Mutating a minibinder against a Gp15 family protein

The target was a bacteriophage Gp15 family protein from Dielma fastidiosa.

Target sequence: MNILVDQFPSKVKIDGKDYGLNTDFRIGLKIMFAMQDDGLTMQEKMIVMLQLLYKEIPNDLEKAVEYAIAFLNCNEHGKEKAGISVTLFSWEKDAKYIYSAIRQSHGIDLDNEKIHWWKFMYMFLDLNPDCFFNRLVGVRDRKAKGKMDKADKEFYRQNKDIIDLPLKLSPEEKLKIEQFRKLLGKAGDESG

Starting binder: KEPTPAEALKKIREKLEKDEEGFKEALEDLKKLRKELRAEGMSDDEAFALFKALIEVMKAEQK

Here is the predicted structure of the unmutated complex.
Amino acid sequence: MNILVDQFPSKVKIDGKDYGLNTDFRIGLKIMFAMQDDGLTMQEKMIVMLQLLYKEIPNDLEKAVEYAIAFLNCNEHGKEKAGISVTLFSWEKDAKYIYSAIRQSHGIDLDNEKIHWWKFMYMFLDLNPDCFFNRLVGVRDRKAKGKMDKADKEFYRQNKDIIDLPLKLSPEEKLKIEQFRKLLGKAGDESG
Amino acid sequence: KEPTPAEALKKIREKLEKDEEGFKEALEDLKKLRKELRAEGMSDDEAFALFKALIEVMKAEQK
């Protein structure tokens, strides 16, 4: 599939039948919130994903889950190199900075749009390097690595309440960020 | 008077499609439903099998 030749997918074919998808980016975000909710079992996360993503849930639930996960990952087996570690931002805490960054970078007002999940993800991965959201992520990353320079420390001091996330990064979590970053930079090779 | 698991899951499904507040309520309701089923002696595997069966029922009711 080439996204310049083919329109973004709005359905999947499973066992010879087409199943429509709810492709609005808000649906994708809700699914991601559920996937990150430690209070849900994996089965409950799958139920939420199937209910939200499919217009009609397929009979073959194993393929339905497989294709839903593939869709949410934009059918990427080779990850883009410009990945942002999920421990360096919060969809909830950074929401207004992400909204503003997309408007600044792409001229899109997310509030007035129904946008395909893949289009949203590609816009999110291609934000203006000077946008405030990217400055937050950059300072958080350098702070976690002990590599803040004088400008970073001044920016942090002025914006401490915004930059500090509820979670601290332990040495183990830093290693997981590095591993996750490698996965985003390599062809979708994962175990699981 | 109490809803059946199917009726509870149907209400949860409807809330999942609402705004963020409604969606978060639906997630909490799903956790509550699981706890109630466990209190009645249902294992996690049995509850999952029930949810799969209820998905099949809900597919038959989709319009």

All structures and outcomes here are computational predictions, and none was checked by experiment.

Variant 1. With F23L and D45E, the binder ranked lower than its parent, the starting design. Binder F23 had rested against target K30, F33 and V48, and the smaller leucine no longer reached V48. Binder K59 also lost its packing against target N59. Position 45 made no stable contact either way, so the missing ring was the likelier cause.

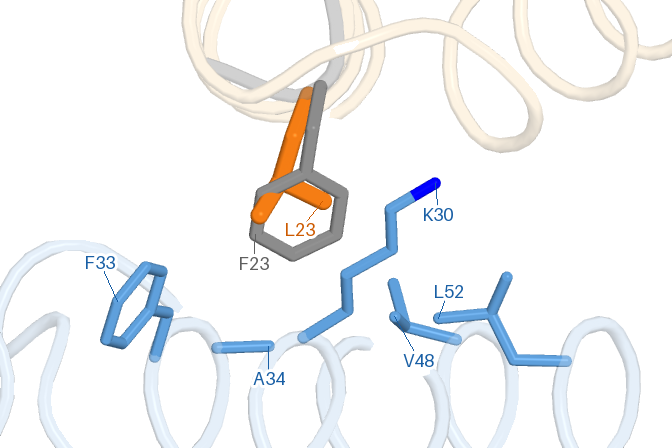
F23L with target K30, F33, A34, V48 and L52 (old side chain gray, new one orange, target residues blue). Dashes in these pictures mark polar contacts in a single prediction; a bond that most other predictions lack is treated as absent in the text.

Variant 2. L16I, K31Y and F51I sent computed binding far down, leaving no reliable placement on the target. In the parent, L16 lay against target V48 and Q51, K31 formed a salt bridge with target D37, and F51 covered target I47. Altered hydrophobic shapes or the missing charge could each have been responsible.

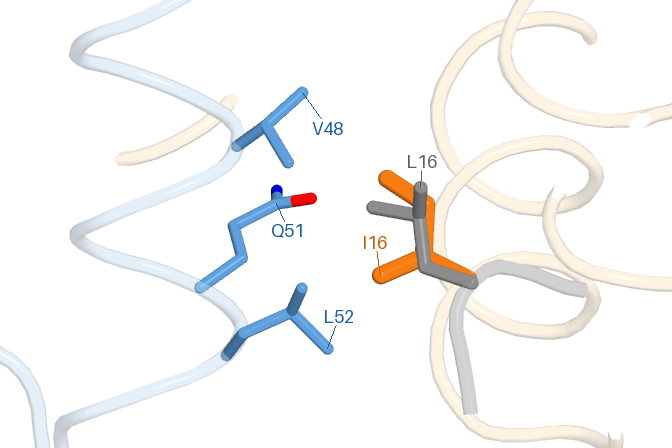
L16I beside target V48, Q51 and L52.

Variant 3. The combination E17K, F51L and Q62N was much less likely to bind, by the model. Its position on the target was uncertain. Binder E17 had only grazed the surface, whereas F51 contacted target I47 and Q62 contacted target E56. Shortening those two side chains may have weakened the third helix's hold.

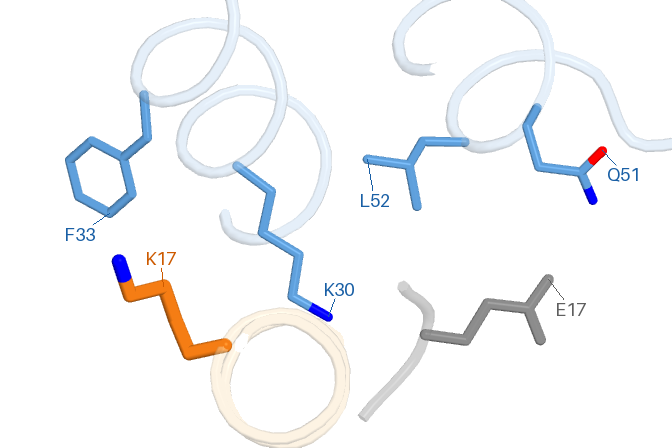
E17K overlaid on the parent's pose, with target K30, F33, Q51 and L52.

Variant 4. Carrying L27F, K31E and M58H, the binder ranked far lower and could not be placed with confidence. L27 had fitted against target A34 and L40, where a ring might be too bulky. Glutamate at binder position 31 would probably repel target D37, while M58 had only brushed target Q51.

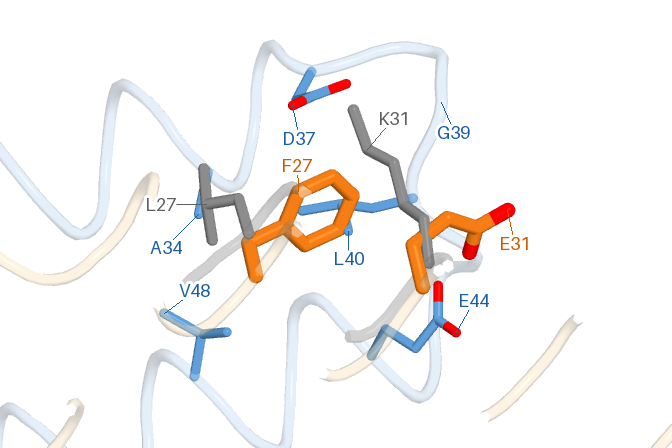
L27F and K31E overlaid on the parent's pose, near target A34, D37, G39 and L40.

Variant 5. After L16Q and Q62H, computed binding fell sharply, and no dependable complex emerged. L16, on the binder's first helix, had packed against target V48 and Q51, with its backbone hydrogen-bonded to target K30. A polar amide plausibly suited the valine poorly, though the change to Q62, beside target E56, may also have mattered.

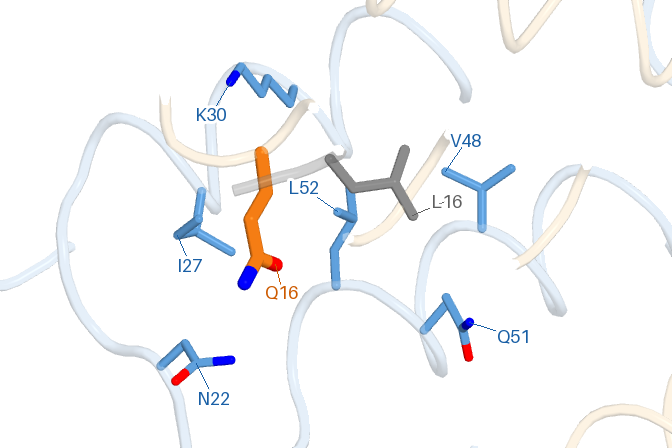
L16Q among target K30, V48, Q51 and L52.

Variant 6. E20R, F23V and K31N made the binder far less likely to bind, by the model, with its orientation unresolved. Arginine might have relieved the repulsion between binder E20 and target E92. However, valine offered little to replace F23's ring against target K30, F33 and V48, and asparagine could not form the salt bridge to target D37.

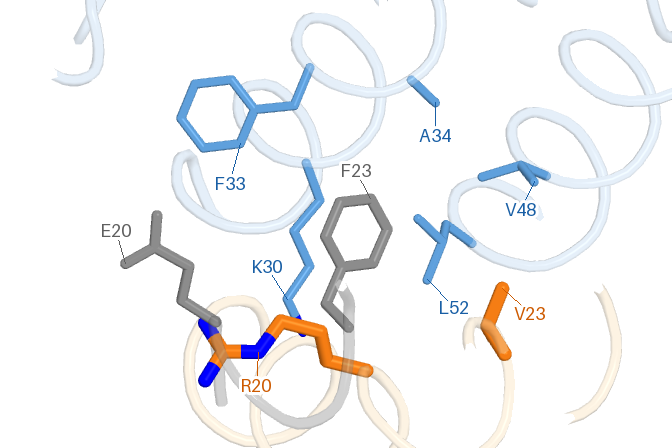
F23V and E20R overlaid on the parent's pose, with target K30, F33, A34 and V48.

Variant 7. K31R with K59S ranked lower, and its binding geometry was uncertain. Arginine preserved the charge that had paired with target D37, but might have fitted target G39 and L40 differently. Serine was probably too short to reproduce binder K59's contact with target I57 and hydrogen bond to target N59.

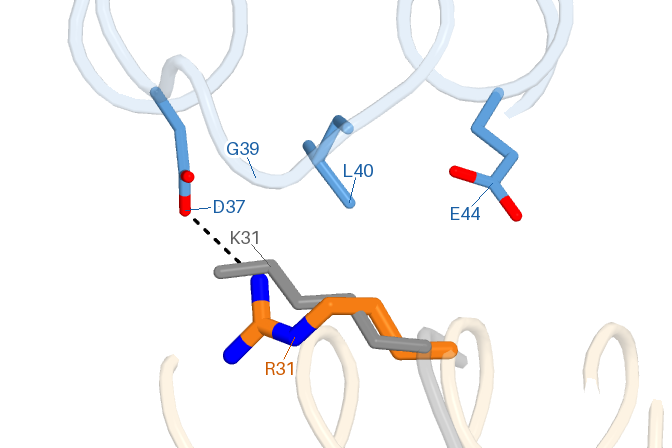
K31R near target D37, G39, L40 and E44.

Variant 8. Under R13D, L27V and R34W, computed binding dropped steeply and no trustworthy arrangement was found. Binder R34 had formed a salt bridge with target E44 and a hydrogen bond to the backbone of target G39, a pairing tryptophan was unlikely to replace. The other mutations shortened side chains that had met target Q51 (R13) and A34 and L40 (L27).

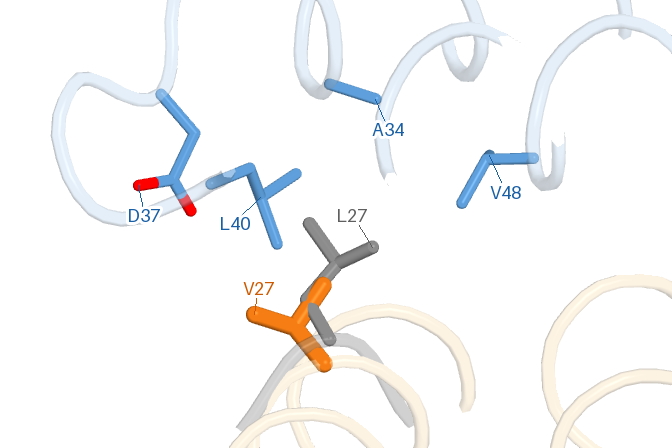
L27V overlaid on the parent's pose, with target A34, D37, L40 and V48.

Variant 9. E17G, K18I and F51L together ranked far lower, without a credible docked structure. Glycine may have loosened the end of the first helix, next to the loop where K18's backbone bonded to target K30. As in variants 2 and 3, F51's ring was removed from target I47, suggesting that it mattered, although it was never mutated alone.

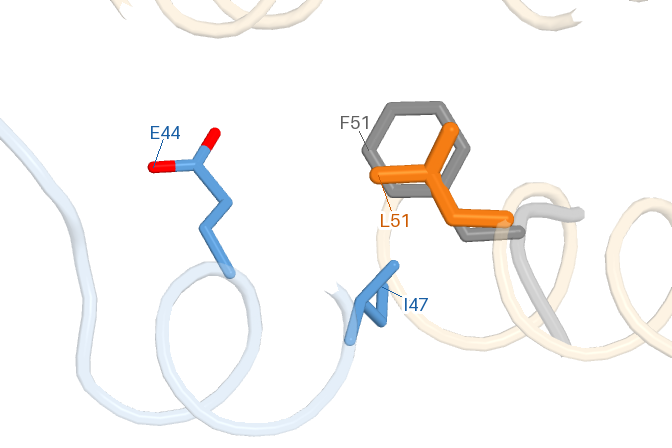
F51L beside target E44 and I47.

Variant 10. With E2K and L9F, computed binding rose greatly, and this variant became the parent. L9, in the first helix, had made no lasting target contact, but the larger phenylalanine reached target I47. This extra hydrophobic packing plausibly explained the gain. Position 2 stayed off the interface, though its contribution was not tested separately.

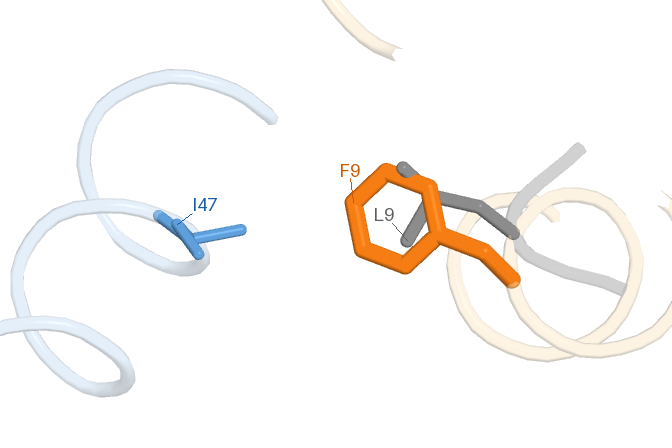
L9F with target I47.

Variant 11. L27S plus L30D ranked far below the new parent, with no well-defined complex. Both leucines sat on the binder's second helix, L27 against target A34 and L40, and L30 against target E44. Serine probably gave up hydrophobic packing, while aspartate would have put a negative charge beside that glutamate.

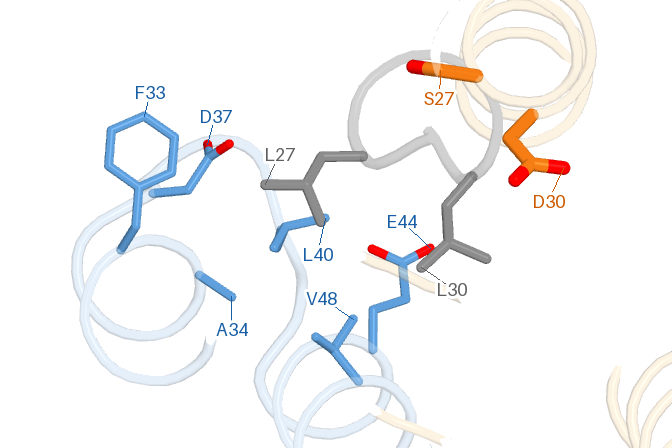
L27S and L30D overlaid on the parent's pose, near target A34, L40, E44 and V48.

Variant 12. A47I and M58L left the binder more likely to bind, by the model, and both were carried forward. Neither third-helix position touched the target consistently, before or after. Elsewhere, binder L27 gained contact with target V48 as binder F23 lost it. The helices may have settled differently, but the contacts did not clearly explain the improvement.

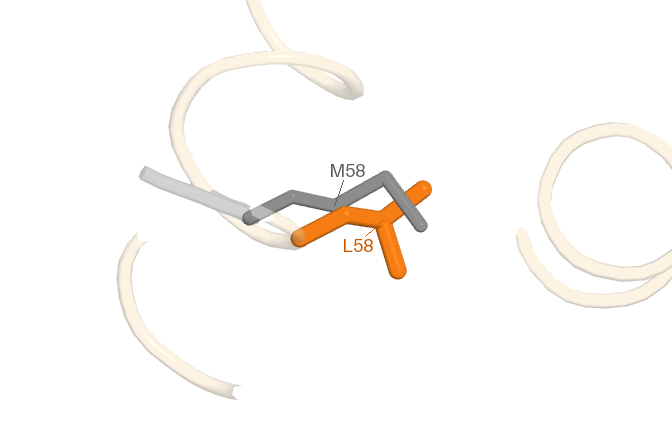
M58L, with no target residue close enough to be drawn.

Variant 13. Introducing E20R and K31A brought computed binding far down and made the binder's placement unreliable. Alanine removed K31's salt bridge to target D37 and most of the side chain that lay along target G39 and L40. That loss was a plausible cause, but arginine at position 20, also present in variant 6, could not be excluded.

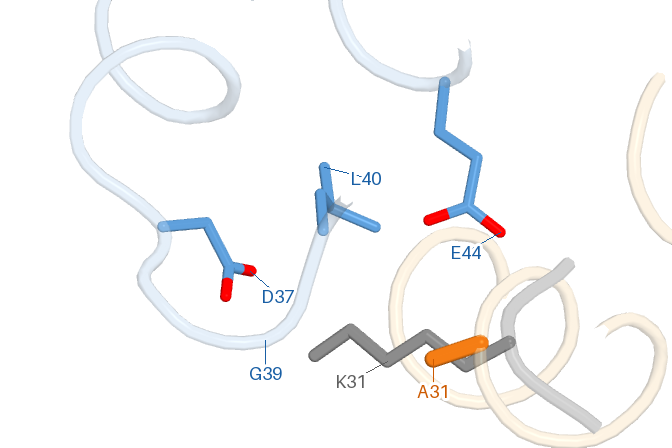
K31A facing target D37, G39, L40 and E44.

Variant 14. R38T and F48T gave a much lower rank. In the parent, F48 on the third helix spanned target Q43 and I47, whereas threonine kept only Q43. Binder R13 also lost a hydrogen bond to target Q51. Since R38 had merely skimmed target T41, the reduced coverage of I47 seemed the stronger explanation.

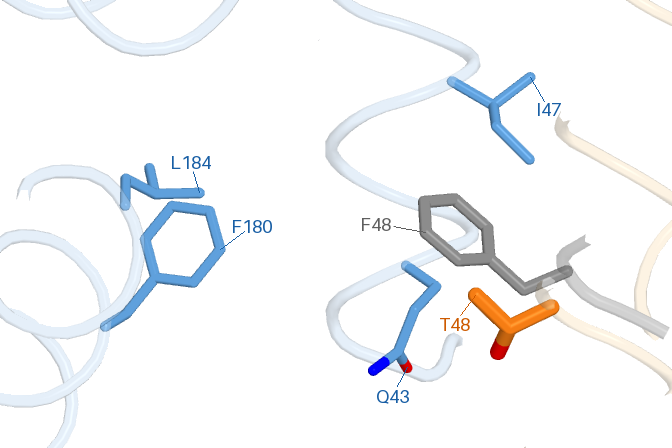
F48T with target Q43, I47, F180 and L184.

Variant 15. With E17K, E20D and A60E, computed binding went up, and all three were kept. Binder E20 had sat close to target E92; the shorter aspartate no longer did, and lightly touched target F33. Reduced repulsion may have helped, though no mutation was isolated. K17 remained marginal to the interface and E60 made no stable contact. The presence of E17K here suggested that variant 3 had suffered from its other mutations.

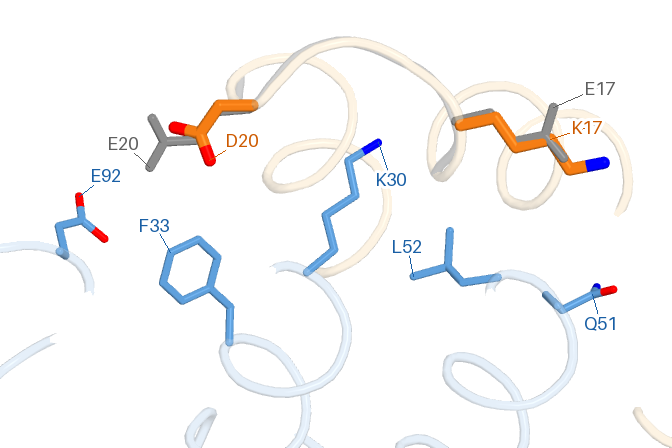
E17K and E20D with target K30, F33, Q51, L52 and E92.

Variant 15 was the best overall and ranked far above the start, with a confidently predicted interface. It carried E2K, L9F, E17K, E20D, A47I, M58L and A60E.

Final binder: KKPTPAEAFKKIREKLKKDDEGFKEALEDLKKLRKELRAEGMSDDEIFALFKALIEVLKEEQK

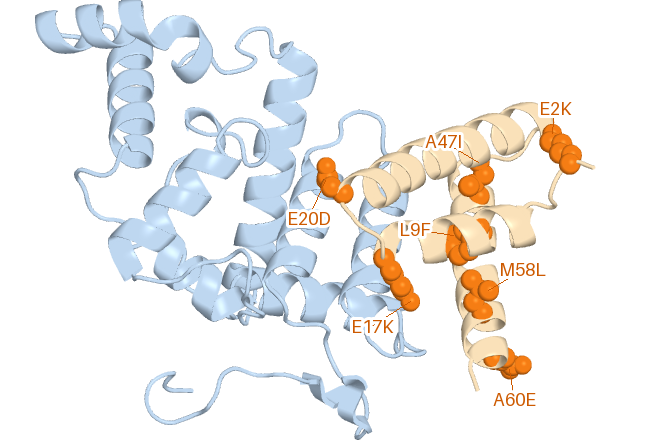
The final complex, with the target pale blue, the binder pale orange and side chains that differ from the start as orange spheres.

The predictions favored a hydrophobic center, with binder phenylalanines at 9, 48 and 51 around target I47, another at 23 against target K30 and F33, and leucines at 16 and 27 against target V48. Around it, they favored binder K31 paired with target D37, R34 paired with target E44, and a long, hydrogen-bonding K59 reaching target I57 and N59.

They disfavored shrinking those rings, making binder leucines 16, 27 or 30 polar, removing the salt bridges, and placing acids near target D37, E44 or E92. At binder position 20, the short aspartate appeared preferable to glutamate or arginine. Because every variant combined mutations, each of these preferences remained an inference.